Designing a minibinder for a DUF6894 protein

The target is a DUF6894 domain-containing protein from Methylobacterium durans, and the sequence used may be a single domain of it. Its binding site spans a helical face, neighboring strands and loops.

Target sequence: MGRYFFDLHEDDLTISDTVGEDLADRENAGHRASYILTQIAGDAPLTDGGKRLSATVRDEANRIVFTATLNIVGEWGELGTEPFG

The starting design is a 93-residue helical minibinder: DMSGAAFLLIIQRRAKRNPKAVKAFVEALREAAKEIEEEEEKLKELIEHIAEIIEKDPEALEEVFEKYGSELAEIAEKHKGTLSEIIEKILSQ

In silico complex, binder last:
Amino acid sequence: MGRYFFDLHEDDLTISDTVGEDLADRENAGHRASYILTQIAGDAPLTDGGKRLSATVRDEANRIVFTATLNIVGEWGELGTEPFG
Amino acid sequence: DMSGAAFLLIIQRRAKRNPKAVKAFVEALREAAKEIEEEEEKLKELIEHIAEIIEKDPEALEEVFEKYGSELAEIAEKHKGTLSEIIEKILSQ
Repeated sequence: MGRYFFDLHEDDLTISDTVGEDLADRENAGHRASYILTQIAGDAPLTDGGKRLSATVRDEANRIVFTATLNIVGEWGELGTEPFG
Repeated sequence: DMSGAAFLLIIQRRAKRNPKAVKAFVEALREAAKEIEEEEEKLKELIEHIAEIIEKDPEALEEVFEKYGSELAEIAEKHKGTLSEIIEKILSQ
């Protein structure tokens, strides 16, 4: 059982977690970080080019124990007919 | 499932992206306060106090989370259904 803090990074936005959460171990904290990223991605739909989100997990000693990154890259399909050259 | 602490972190992010989310959070806190039983009067008074602080100074949200984060996480854990419902309703308007 330990307390973990989740710092969020989205473009130039950083949210520092001052609350924290008690979790069984660092593996559970890693799962929580991944879950948080999926919720943020669903809340902020993809725009042109995609989205990059990350979460950094710290323990009570302020040590980084895990980092999760979620990258979404979108491409439109092929359009139209190319001139024959 | 989402924990109260994770819920608050997502709200903080929403508030940075959408000023309307700050107002929605204040309204949601006030609705959650109505669900609190008389036996927990101290918690109810704290929620109402927090809502008033944020309403009067929306930029104080970060300081409020630093000062009252544990209490807010407990409230969110117990009332996230009500909080989420009210916030989503307001943000959809």

All structures and binding effects here are inferred by computation, not observed. Each round makes substitutions in the template, the best design so far.

Q: What do L9G and R14H do together?

A: Binder L9 rests against target F6 and D17, and binder R14 forms a salt bridge with target D43. The pair is predicted to destabilize the complex severely. No reliable binding arrangement emerges, perhaps because glycine removes a hydrophobic side chain while histidine gives up arginine's reach and dependable charge.

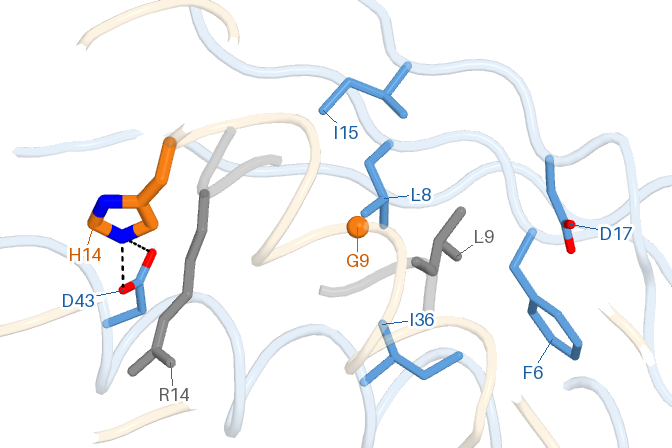
L9G and R14H near target F6, D17 and D43, with old side chains gray, new ones orange and target residues blue. In every panel, a dashed line is a polar contact in that particular model; the text follows the consensus of the predictions, so the two can differ.

Q: How do M2N and E66Q fare?

A: M2, in the binder's opening loop, touches target Y35 and Q39, while E66, in helix 4, meets target T18. Predicted binding is weaker. N2 keeps only Y35, Q66 just grazes T18, and binder R13 loses its salt bridge to target D43. Either substitution could be responsible.

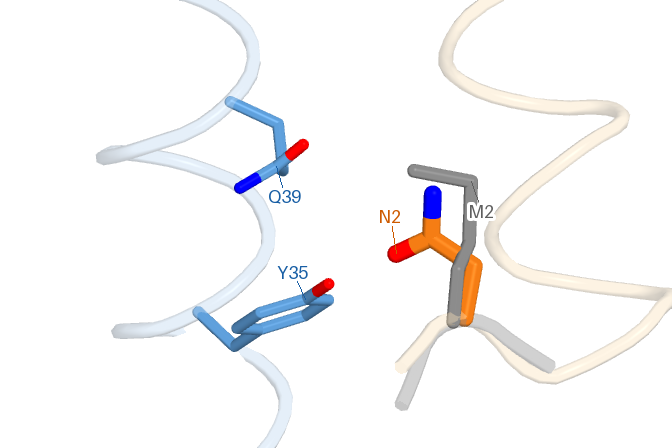
M2N beside target Y35 and Q39.

Q: What about M2F with A5T?

A: Binder M2 lies against target Y35 and Q39, and A5, in helix 1, skims target V19, G20 and E21. The pair is predicted to be tolerated, with little change. T5 hydrogen-bonds to E21 and reaches target F6 and I36, but F2 makes only glancing contact, so gains and losses may cancel.

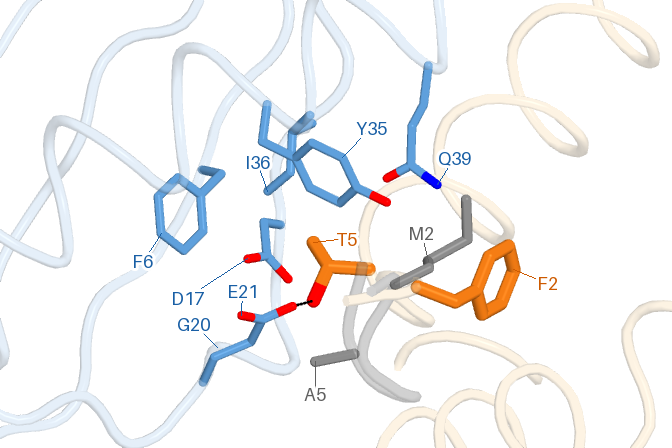
A5T and M2F near target F6, E21, Y35, I36 and Q39.

Q: What happens with R13Y?

A: R13, in binder helix 1, forms salt bridges with target E10 and D43 and touches I40, but lies near the like charge of target K51. The variant outperforms in silico and becomes the template. Y13 hydrogen-bonds to E10 and nestles among target L13, I15, I40, D43, A44 and L53. The ring probably suits this largely hydrophobic pocket, keeping a polar link while removing the repulsion.

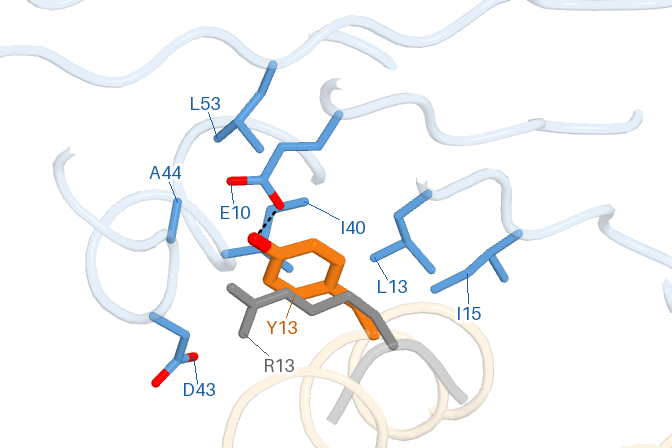
R13Y among target E10, L13, I15, I40, D43, A44 and L53.

Q: What is the effect of A5K?

A: Binder A5 now sits against target E21. The substitution is predicted to weaken binding. K5 adds contact with target V19 and G20 but forms no salt bridge with E21, so a long, charged chain may cost more to confine here than it returns.

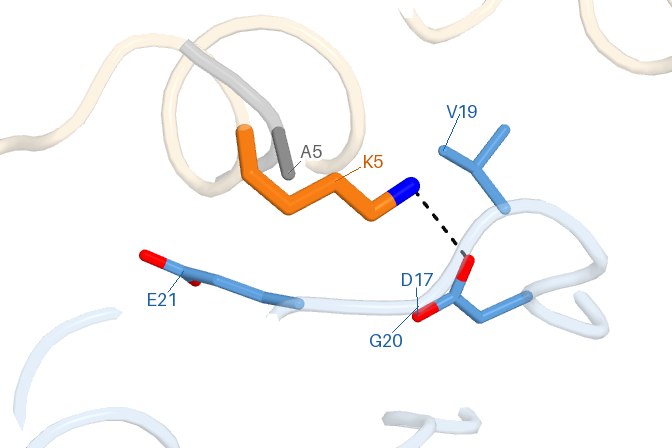
A5K beside target V19, G20 and E21.

Q: Does Q12N matter?

A: Binder Q12 leans on target I15. Predicted binding is essentially unchanged, and the template stays. N12 keeps that contact, suggesting that either amide length serves.

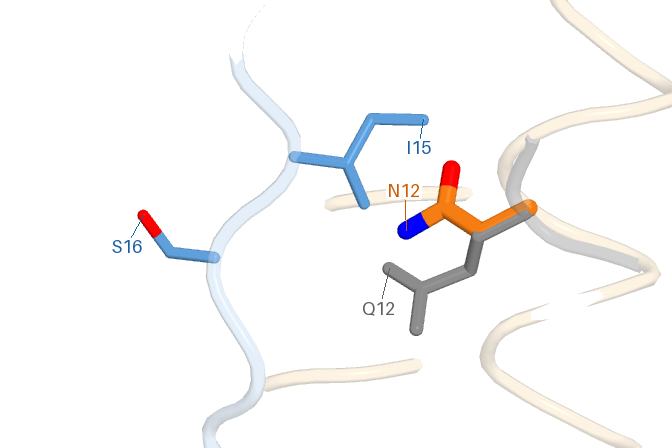
Q12N beside target I15 and S16.

Q: How does L9F compare?

A: Binder L9 contacts target F6, L8 and D17. Phenylalanine underperforms in silico. It additionally reaches target D7, I15 and I36, but binder Y13 trades target L53 for L8. The larger ring may disturb its neighbor's fit.

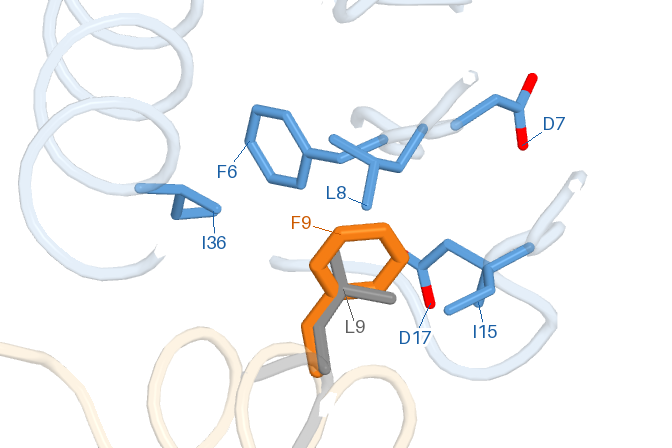
L9F among target F6, D7, L8, I15, D17 and I36.

Q: What follows from D1W and R17Y?

A: Binder D1 makes a backbone hydrogen bond to target R32, while binder R17 forms a salt bridge with target E10 and touches P45. Together the substitutions are predicted to be damaging. W1 merely brushes R32 and Y35, and Y17 keeps P45 but replaces the salt bridge with a hydrogen bond. Either polar loss might contribute.

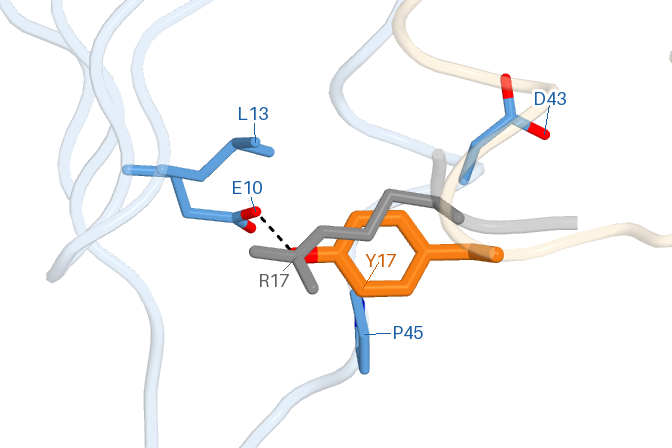
R17Y near target E10 and P45.

Q: And I10K with K16P?

A: In binder helix 1, I10 lies against target Q39 and I40, and K16 against target L13. Predicted binding is far weaker. K10 gains a salt bridge to target D43 but loses Q39, and P16 makes no lasting contact. Proline may distort the helix, and lysine may suit the surface at I40 poorly, but their effects cannot be separated.

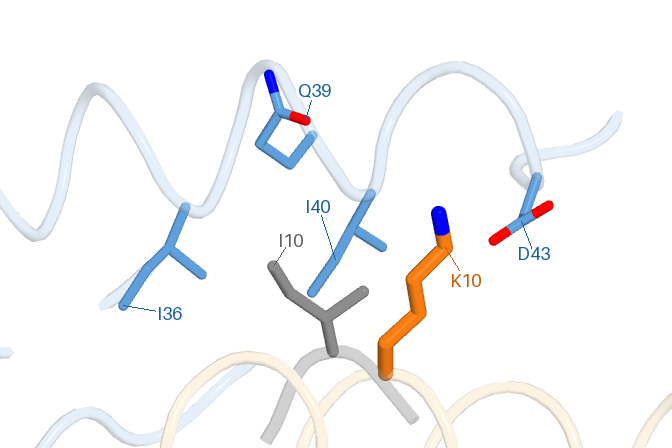
I10K near target Q39, I40 and D43.

Q: What do the charge reversals K16E and E59K do?

A: Binder K16 touches target L13, whereas E59, in helix 4, has no stable target contact. The pair is predicted to be tolerated, with no clear gain, and is not kept. E16 still touches L13 and K59 stays off the interface, so charge seems unimportant at these positions.

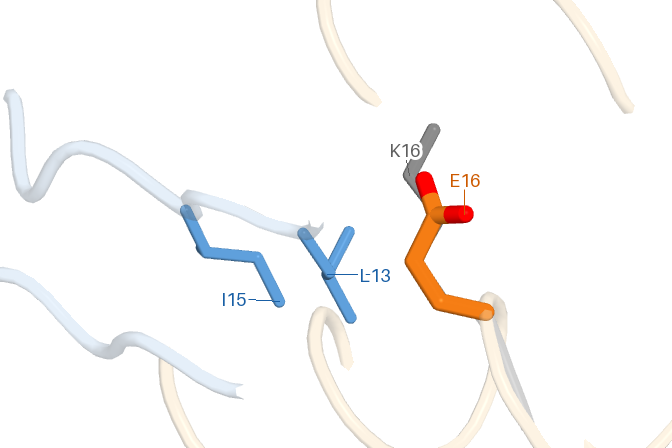
K16E beside target L13 and I15.

Q: How does L9F behave alongside E66M?

A: Binder L9 meets target F6, L8 and D17, and binder E66 meets target T18. The combination is predicted to destabilize the complex. M66 keeps T18, while F9 again spreads wider and binder Y13 loses target L53. The resemblance to L9F alone points to phenylalanine as the likely cause.

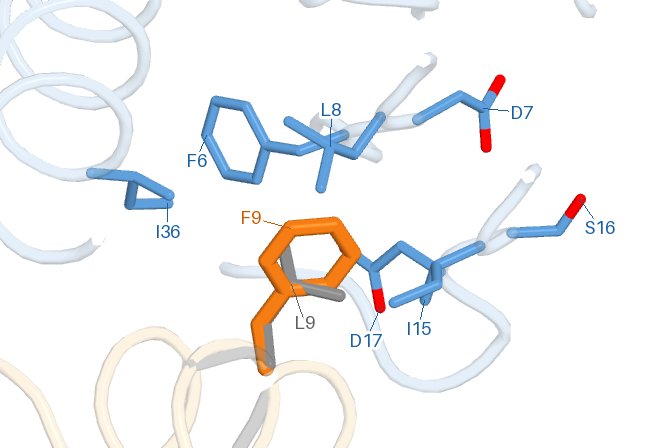
L9F near target F6, L8, I15, D17 and I36.

Q: What does R17H change?

A: Binder R17 pairs with target E10 and rests on P45. The variant performs about equally in silico, leaving the template in place. H17 hydrogen-bonds to E10 and retains P45, so the salt bridge appears dispensable.

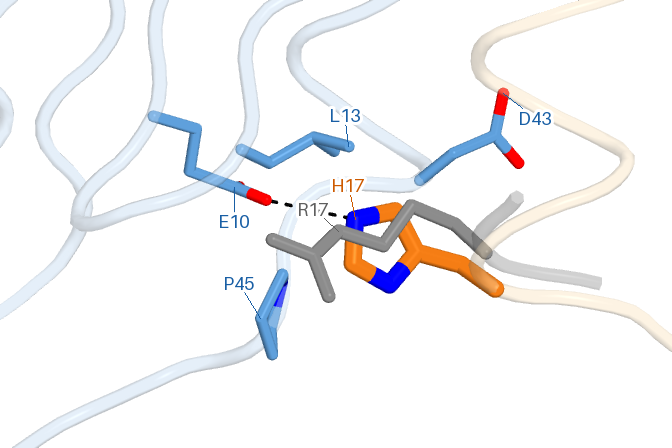
R17H near target E10 and P45.

Q: What comes of S3F and L9M?

A: Binder S3 hydrogen-bonds to target E21 and R32, and L9 sits against target F6, L8 and D17. The pair is predicted to weaken binding greatly. F3 can make neither hydrogen bond, while M9 extends to target I15 and S16. Losing serine's polar anchor is a plausible cause, though methionine may also fit less well than leucine.

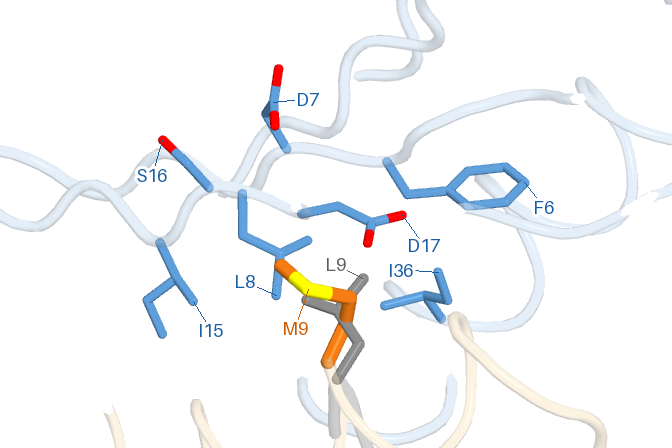
L9M among target F6, L8, I15, S16 and D17.

Q: How do D1S and A5V turn out?

A: The backbone of binder D1 hydrogen-bonds to target R32, and binder A5 touches target E21. The pair is predicted to stabilize the complex, and both enter the template. S1 keeps the backbone bond and adds a side-chain bond to R32, while compact, hydrophobic V5 reaches target V19 as well as E21. Either could supply the gain.

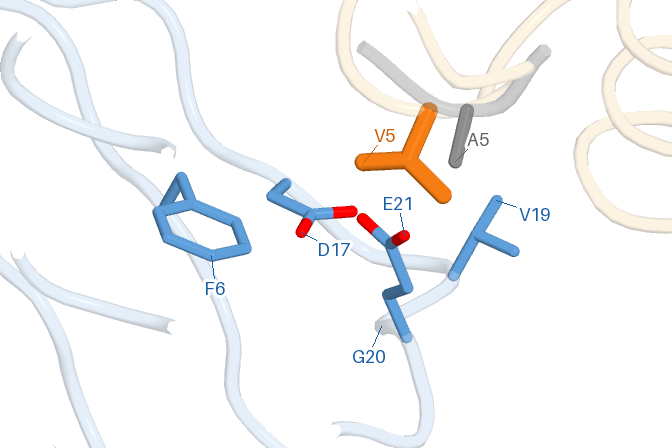
A5V beside target V19, G20 and E21.

Q: What about F65M with E66Q?

A: F65 and E66, in binder helix 4, only graze target T18 in this template. The pair is predicted to be advantageous and is carried forward. M65 and Q66 touch T18 just as lightly, so the contacts do not explain the improvement.

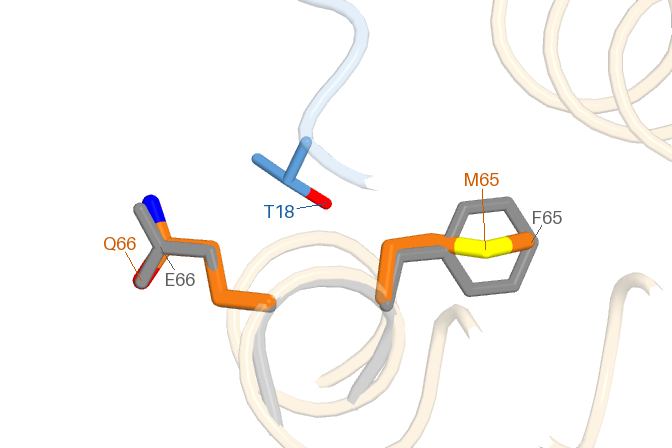
F65M and E66Q near target T18.

Q: What is the result of L9N and A73P?

A: Binder L9 rests on target F6 and D17, and A73, in helix 4, brushes target V19. The variant underperforms badly in silico. N9 leaves F6 and D17 for target I36, P73 still skims V19, and the binder loses both S1's backbone bond to R32 and V5's contact with V19. A polar group at a hydrophobic position and a proline within a helix are both plausible causes.

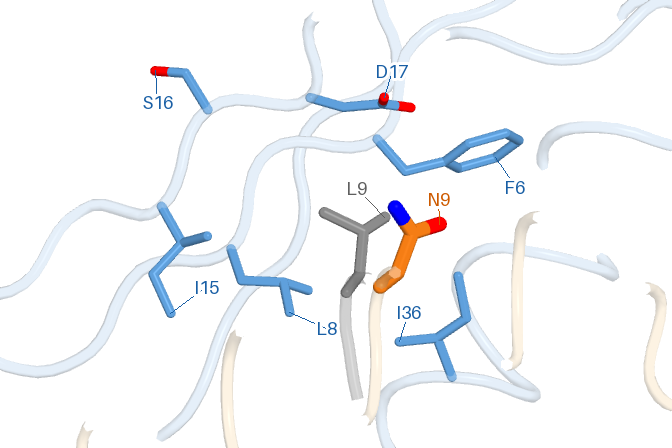
L9N among target F6, D17 and I36.

The best design overall carries D1S, A5V, R13Y, F65M and E66Q. Its predicted binding is far stronger than the starting design's, and its interface is modelled with confidence.

Final sequence: SMSGVAFLLIIQYRAKRNPKAVKAFVEALREAAKEIEEEEEKLKELIEHIAEIIEKDPEALEEVMQKYGSELAEIAEKHKGTLSEIIEKILSQ

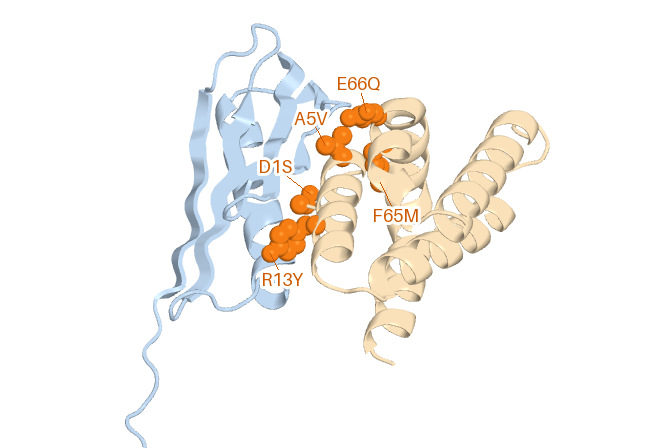
The final complex, with the target pale blue, the binder pale orange and side chains that differ from the start as orange spheres.

The predictions favor an interface carried by binder helix 1 and the loop before it. The clearest preference is tyrosine at binder position 13, set among target L13, I15, I40 and L53 and hydrogen-bonded to E10. Leucine is favored at position 9, against target F6 and D17, since every variant replacing it has weaker predicted binding.

Support for other positions comes mostly from paired substitutions. It favors serines at binder positions 1 and 3 for hydrogen bonds to target R32 and, from S3, E21. It also favors methionine at 2 against target Y35, valine at 5 beside V19, isoleucine at 10 against Q39 and I40, and arginine at 14 opposite D43. Binder positions 12, 16 and 17 accept some polar alternatives, and M65 with Q66 helps for unclear reasons.

The predictions argue against lysine at position 5 and phenylalanine at 9, even though both touch more of the target. Less certainly, they discourage prolines within the helices and bulky aromatics at positions 1 and 3.